# Editing a helical minibinder against a Pontibacter lipocalin-like protein

The site on this Pontibacter lipocalin-like domain-containing protein posed a mixed chemical problem. Aromatic and aliphatic side chains lay beside amides and acidic loops, so a binder had to cover greasy surface without stranding polar groups away from water. The starting design was a 63-residue minibinder that met it with two helices.

Target sequence: MNKLRLLTFLFTALFLTTLASCSKDDDAEPSKKQLLTAHEWVGSDIYVNGTKQTGNPYLQENLFDINTVKLNFKDDRTYTATFRVNGTPQTQDGIWELYDNDTKLNLPFLNEPGDTTDIKRLTENNLDISTSFEENGTPITVELRFVK

Starting binder: SERERLIAELEEAIRQFKREQREVREELERHPERKEELKEKSFQVFLKFFRKANAIIVKIDQQ

Here is the predicted structure of the unmutated complex.
Amino acid sequence: MNKLRLLTFLFTALFLTTLASCSKDDDAEPSKKQLLTAHEWVGSDIYVNGTKQTGNPYLQENLFDINTVKLNFKDDRTYTATFRVNGTPQTQDGIWELYDNDTKLNLPFLNEPGDTTDIKRLTENNLDISTSFEENGTPITVELRFVK
Amino acid sequence: SERERLIAELEEAIRQFKREQREVREELERHPERKEELKEKSFQVFLKFFRKANAIIVKIDQQ
Repeated sequence: MNKLRLLTFLFTALFLTTLASCSKDDDAEPSKKQLLTAHEWVGSDIYVNGTKQTGNPYLQENLFDINTVKLNFKDDRTYTATFRVNGTPQTQDGIWELYDNDTKLNLPFLNEPGDTTDIKRLTENNLDISTSFEENGTPITVELRFVK
Repeated sequence: SERERLIAELEEAIRQFKREQREVREELERHPERKEELKEKSFQVFLKFFRKANAIIVKIDQQ
């Protein structure tokens, strides 16, 4: 009986030590690549020069609804974007890459060559990306927000 | 007003975009062997409009 109680305490202590060690390692900051590739991202909001344009009838009704956008990043540095344009399903595939100490994303989706996309927020549940460009002399910043 | 002029400009940009998308769809019907080329053309038509529309929206918001 005393040897069995000792074994029970040893298993319990080992289990707690393992959980603490796993929790410490598992709670370590996941890489941005791990966060990007963990699951599908669903578009929630679009901001243009700081103004929320989600649900703007000129954009949503006629052209591009951010809420239909789904991004899937894969470990092999490929991605797929699916969305609707004027009610018609579209798919755009390409190559993605993190750079500049994982603060910038090379993502051709919605970008021209030379455009730089900044990662504004990346957590398990949120991906916010921002791209700036100039169109006919007007500086534009487009921020796309995605959720799990 | 300037706001009204910009809204008309946005509406014209929307009409142009829909016209160009229709032209790509009709070309695809005539030439299904060009599917991958025409898919890319359709995406470039959309991207051009996306950038133009956002610039007009910025100007509208400044009014």

All structures and binding outcomes here were predicted, and none came from measurement. Each variant was compared with the parent sequence, meaning the best design up to that point. Edits always refer to the binder.

## Q21N/F43Y

Binder Gln21, in helix 1, had no consistent partner, while Phe43, in helix 2, rested on target Phe83 and Gln92. Built from the starting design, the variant was predicted to be the stronger binder and became the parent sequence.

Tyr43 kept that packing and hydrogen-bonded to the backbone of target Leu110. Binder Asn21 grazed target Gln90, and binder Ser42 hydrogen-bonded to it, though packing loosened at binder Phe49 and Val58. The added hydroxyl plausibly helped by anchoring an already seated ring, but it was not tested alone.

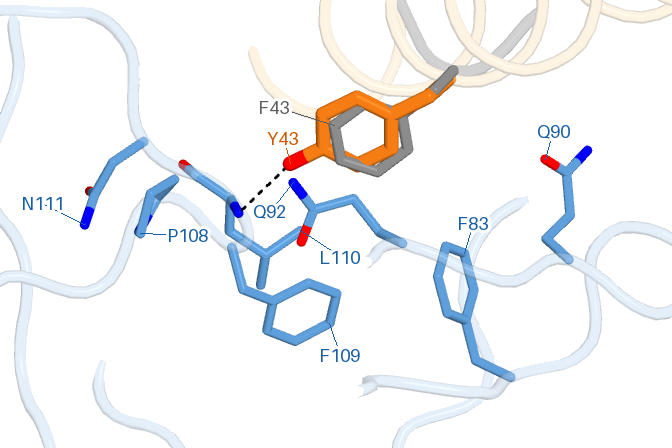
F43Y near target Phe83, Gln92 and Leu110, with the old side chain gray, the new one orange and target residues blue. Only one of the repeated predictions is pictured each time, with dashes for its possible hydrogen bonds; the text goes by what most predictions agree on, which may be fewer bonds.

## F49L/R51A

In helix 2, Phe49 brushed target Leu63, while Arg51 lay against target Phe133 and formed salt bridges with Glu112, Asp115 and Glu135. Predicted affinity sank far below the parent's.

The binder shifted pose, with Leu49 on target Tyr58 and Ala51 lacking a stable partner. Removing the positive charge from that acidic patch was the likelier cause.

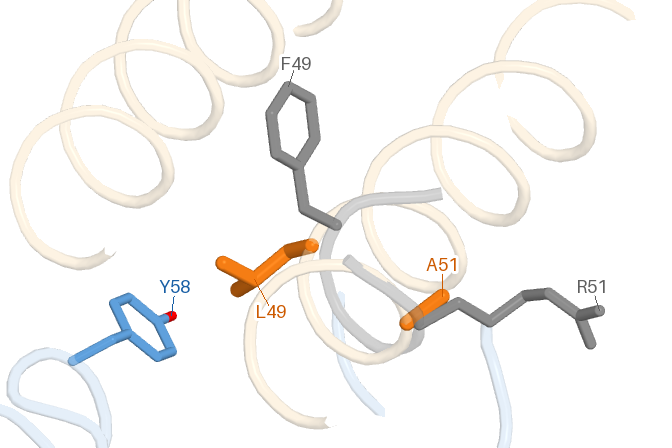
R51A and F49L with target Tyr58, the old binder laid onto the new pose.

## K52N/V58D

Binder Lys52 skimmed target Glu135, and Val58, farther along helix 2, packed against target Asn49 and Thr138. Against the parent, this variant lost heavily on predicted affinity.

No reliable pose emerged. Asp58 may have been costly to shield from water, and losing a lysine near acidic loops may have added to the damage.

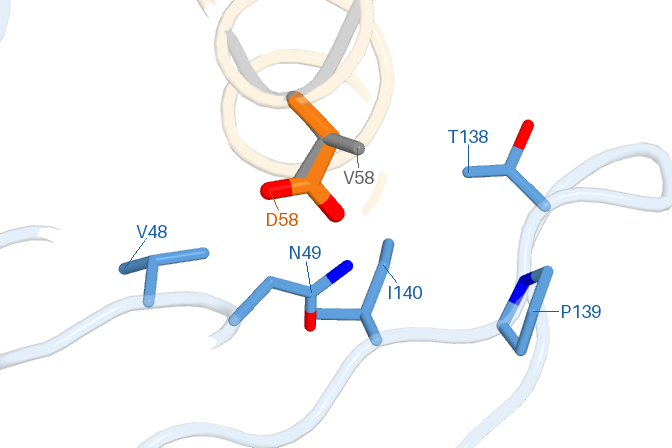
V58D overlaid on the parent's pose, near target Asn49, Thr138 and Ile140.

## R25Q/R51L

Arg25, in helix 1, only grazed target Thr88, whereas binder Arg51 engaged the acidic patch. The variant was modelled as a far weaker binder.

Its placement was uncertain. Leucine could offer packing but no salt bridges, which made R51L the likelier culprit.

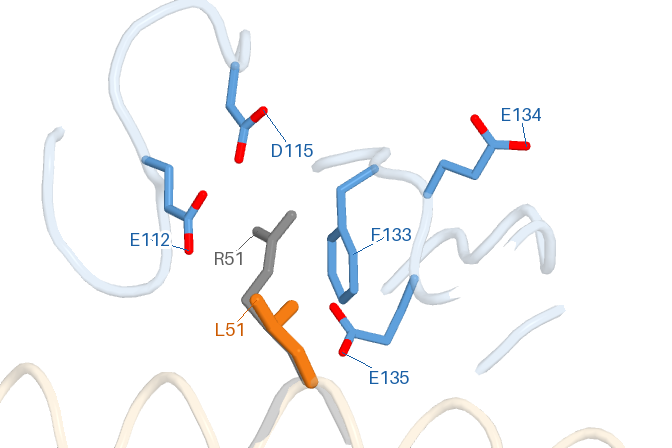
R51L overlaid on the parent's pose, near target Glu112, Asp115 and Phe133.

## K18Y/I57N

Lys18, in helix 1, hydrogen-bonded to target Asn62, and Ile57, in helix 2, leaned on target Gln53 and Leu59. Computed affinity fell far below the parent's.

The prediction settled on no convincing pose. A polar asparagine may have covered Leu59 poorly, though this pair could not separate the edits.

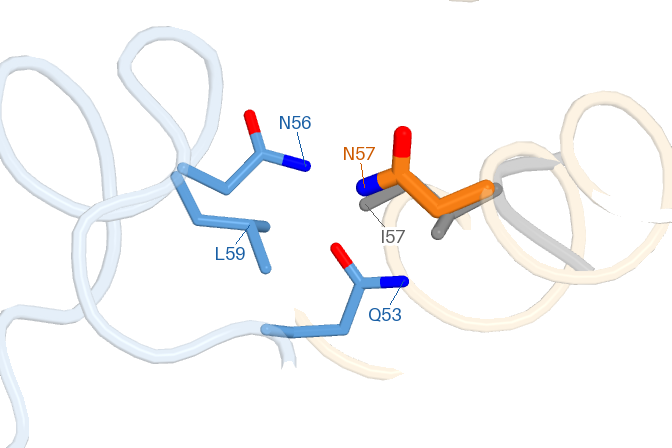
I57N overlaid on the parent's pose, near target Gln53, Asn56 and Leu59.

## I14V/R51F

Ile14, in helix 1, packed against target Tyr58 and Asn62, and binder Arg51 bridged to the target's carboxylates. The variant lost to the parent by a wide predicted margin.

No dependable arrangement was found. An aromatic ring apparently could not replace the charge, although the shorter Val14 may also have cost packing.

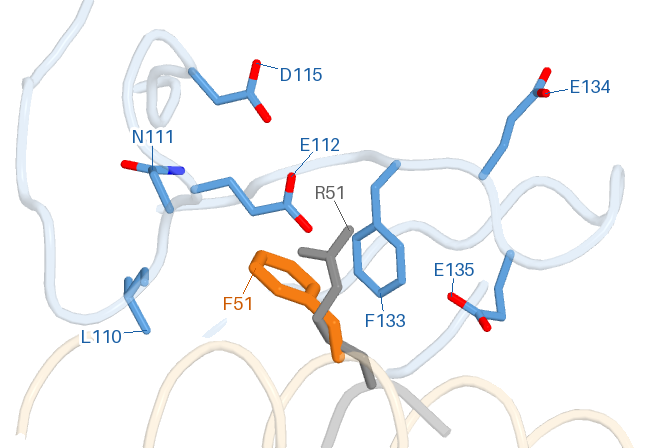
R51F beside target Glu112, Asp115, Phe133 and Glu135.

## N54D/D61A

Toward the end of helix 2, Asn54 sat on target Val48 and Asp61 hydrogen-bonded to target Gln53. The variant was expected to bind far more weakly than the parent.

The pose was again unresolved. Asp54 would have put a charge among the target's Val48, Leu59 and Ile140, probably a greater penalty than losing a peripheral hydrogen bond.

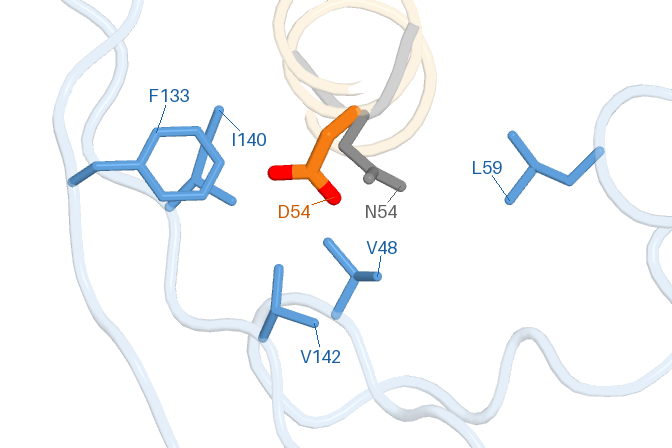
N54D overlaid on the parent's pose, near target Val48, Leu59 and Ile140.

## F50Y/N54L

Binder Phe50 nestled among target Ile46, Phe64, Leu110 and Val142, one helical turn from Asn54 and its contact with target Val48. Predicted affinity rose above the parent's, and both edits were carried forward.

Tyr50 retained Phe64 and Leu110, while Leu54 packed against target Leu59 and Ile140. Binder Ile57 let go of Leu59, and the Ser42 hydrogen bond disappeared. Leucine probably suited these hydrophobic surroundings better than an amide had.

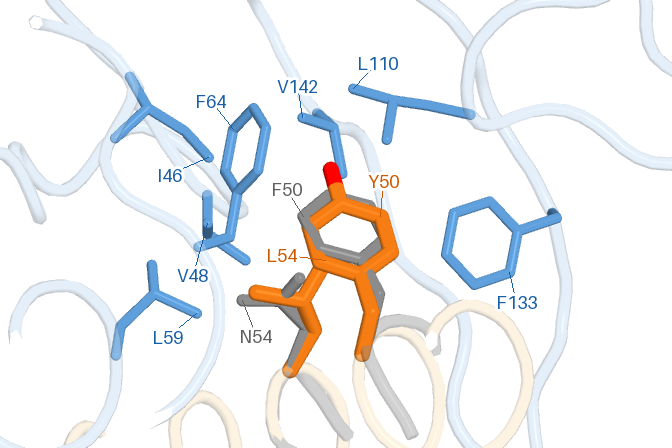
F50Y and N54L among target Val48, Leu59, Phe64 and Leu110.

## L10I/R51E

Leu10, in helix 1, rested on target Tyr58, and binder Arg51 still paired with target Glu112 and Asp115. Against the new parent, the variant lost badly on predicted affinity.

No trustworthy pose resulted. Repulsion between Glu51 and the acidic patch seemed a better explanation than the conservative edit beside Tyr58.

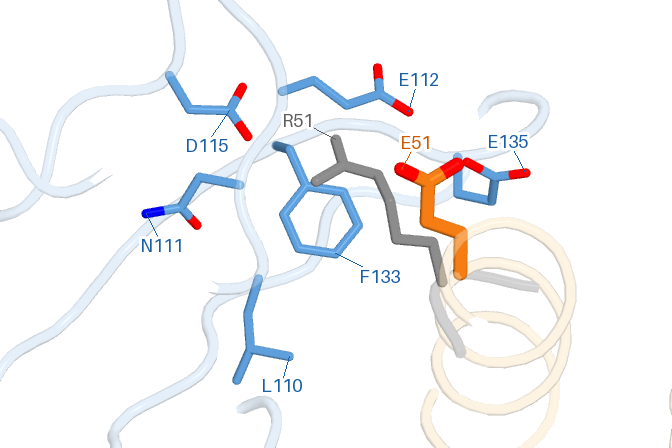
R51E overlaid on the parent's pose, near target Glu112, Asp115 and Glu135.

## E11D/K52L

Glu11, in helix 1, hydrogen-bonded to and packed against target Tyr58, while binder Lys52 brushed target Glu135. The variant was predicted to be neither stronger nor weaker, so the parent stayed.

Asp11 preserved both interactions, and Leu52 only skimmed target Glu135 and Asn136. Binder Ile14 reached target Leu63 and the Ser42 hydrogen bond returned, without evident benefit. Lysine looked dispensable at 52, pointing to V58D in the earlier K52N/V58D loss.

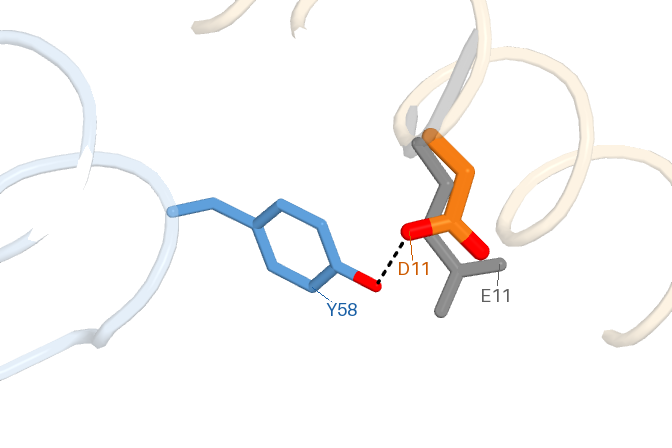
E11D beside target Tyr58.

## K18Y/A55D

Binder Lys18 hydrogen-bonded to target Asn62, and Ala55, in helix 2, sat against target Glu135. Modelled affinity stayed about level with the parent's.

Tyr18 kept the hydrogen bond and reached target Asn86. Asp55 hydrogen-bonded to target Thr138, perhaps offsetting its closeness to Glu135, while binder Leu54 traded target Ile140 for Val48. Tolerance of Tyr18 here cast suspicion on I57N in the earlier pairing, though the parent differed.

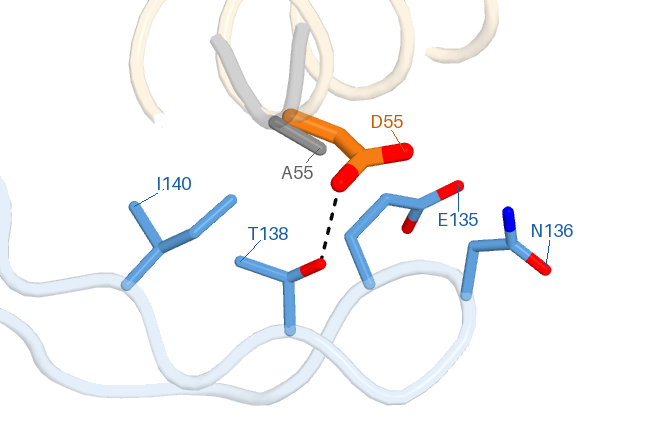
A55D near target Glu135, Asn136 and Thr138.

## K18S/D61L

Binder Lys18 and Asp61 hydrogen-bonded to target Asn62 and Gln53, respectively. The variant roughly tied with the parent on predicted affinity.

Ser18 had no lasting contact, and Leu61 settled against target Thr51. Both hydrogen bonds were gone, suggesting that they had added little, as is common where water competes.

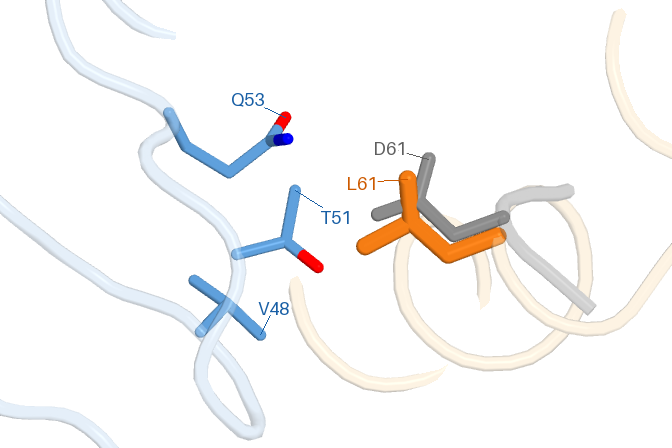
D61L near target Val48, Thr51 and Gln53.

## E11Y/F46W

Binder Glu11 hydrogen-bonded to target Tyr58, and Phe46, in helix 2, was surrounded by target Leu63, Phe64, Phe83, Val85 and Leu110. The variant was predicted to be the weaker binder and was dropped.

Trp46 kept those neighbors and hydrogen-bonded to the Leu63 backbone, while binder Phe49 and Ile57 gained packing. Tyr11 touched Tyr58 without the hydrogen bond, and binder Ile14 lost contact with that ring. Either the disturbance around Tyr58 or crowding by the indole could have been responsible.

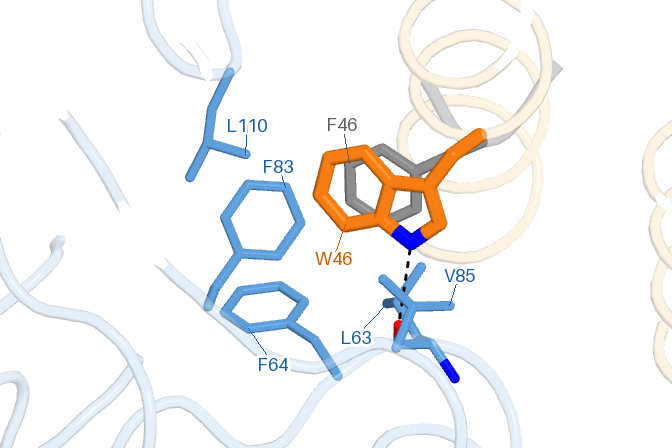
F46W among target Leu63, Phe64, Phe83, Val85 and Leu110.

## N21Q/Y50F

Both edits restored starting residues. Binder Asn21 had no regular partner, and Tyr50 lay on target Phe64 and Leu110. Computed affinity remained close to the parent's.

Gln21 was also unengaged, while Phe50 additionally reached target Ile46 and Leu59. The tie suggested that F43Y and N54L, both still present, had supplied the earlier gains.

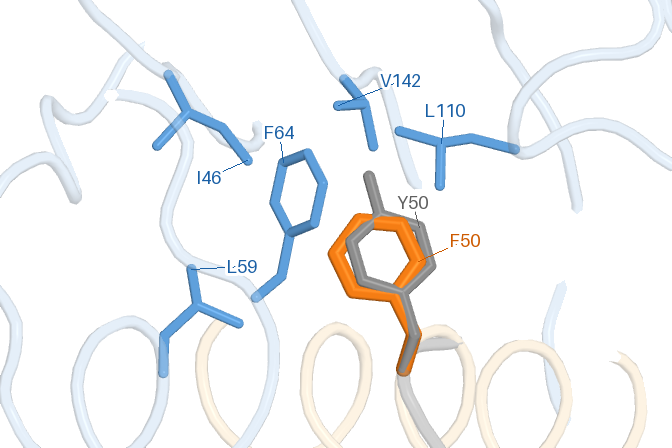
Y50F near target Ile46, Leu59, Phe64 and Leu110.

## F17Y/R51K

Phe17, in helix 1, covered target Leu63 and Val85, and binder Arg51 formed salt bridges with target Glu112 and Asp115. Predicted affinity was about even with the parent's.

Tyr17 packed as before. Lys51 lost Glu112 but kept the Asp115 salt bridge and lay along target Phe133 and Glu135. Unlike alanine, leucine, phenylalanine and glutamate, lysine preserved the positive charge, which was probably what mattered.

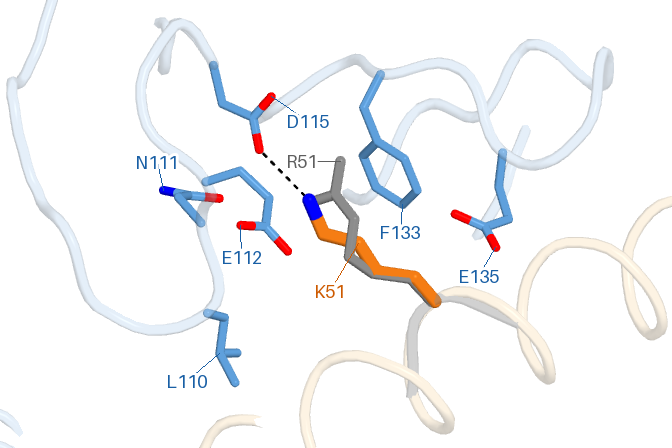
R51K beside target Glu112, Asp115, Phe133 and Glu135.

## R25E/Y50F

Binder Arg25 made no persistent contact, and Tyr50 rested on target Phe64 and Leu110. The variant was modelled as neither stronger nor weaker than the parent.

Glu25 just brushed target Thr88, and Phe50 again added Ile46 and Leu59. Binder Arg51 lost its Glu112 salt bridge, so that particular pairing again appeared optional.

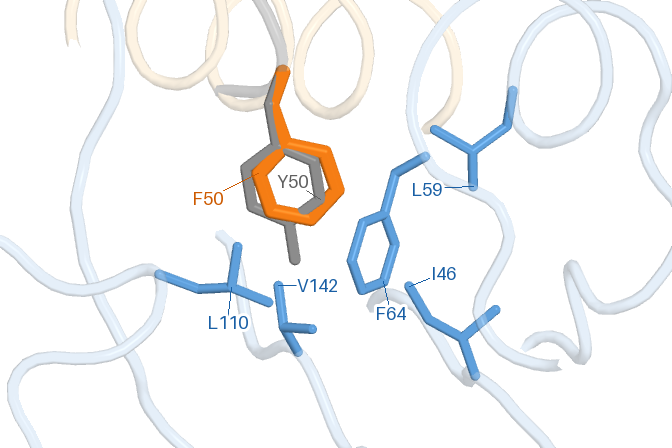
Y50F among target Ile46, Leu59, Phe64, Leu110 and Val142.

## What the predictions favored

The best design carried Q21N/F43Y/F50Y/N54L. It had a confidently modelled interface and was predicted to bind far better than the start.

Final binder: SERERLIAELEEAIRQFKRENREVREELERHPERKEELKEKSYQVFLKFYRKALAIIVKIDQQ

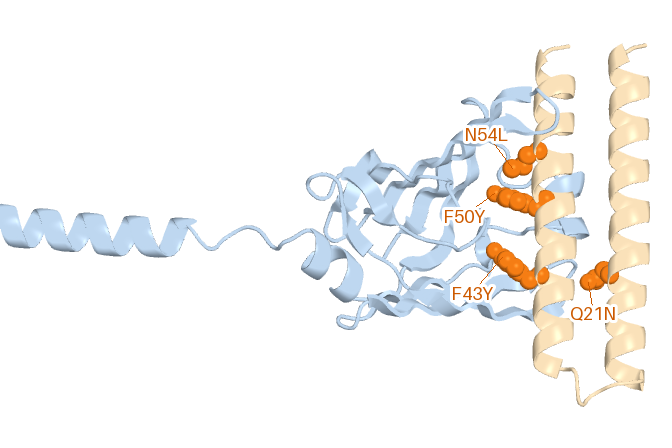
The final complex, with the target pale blue, the binder pale orange and side chains that differ from the start as orange spheres.

Because edits came in pairs, the preferences for individual positions were inferences. The predictions favored a hydrophobic core on helix 2: tyrosine at binder position 43 to reach the target's Leu110 backbone, phenylalanine at 46, phenylalanine or tyrosine at 50, and leucine at 54. They also favored arginine or lysine at 51, facing the acidic patch around target Asp115.

On helix 1, the preferred designs kept an aromatic ring at 17 over target Leu63 and Val85, with Leu10, Ile14 and an acid at 11 around target Tyr58. Binder positions 18, 21, 25, 52, 55 and 61 appeared more forgiving.

The predictions argued against a neutral or acidic residue at 51, aspartate at 54 or 58, asparagine at 57, and the bulky E11Y/F46W combination.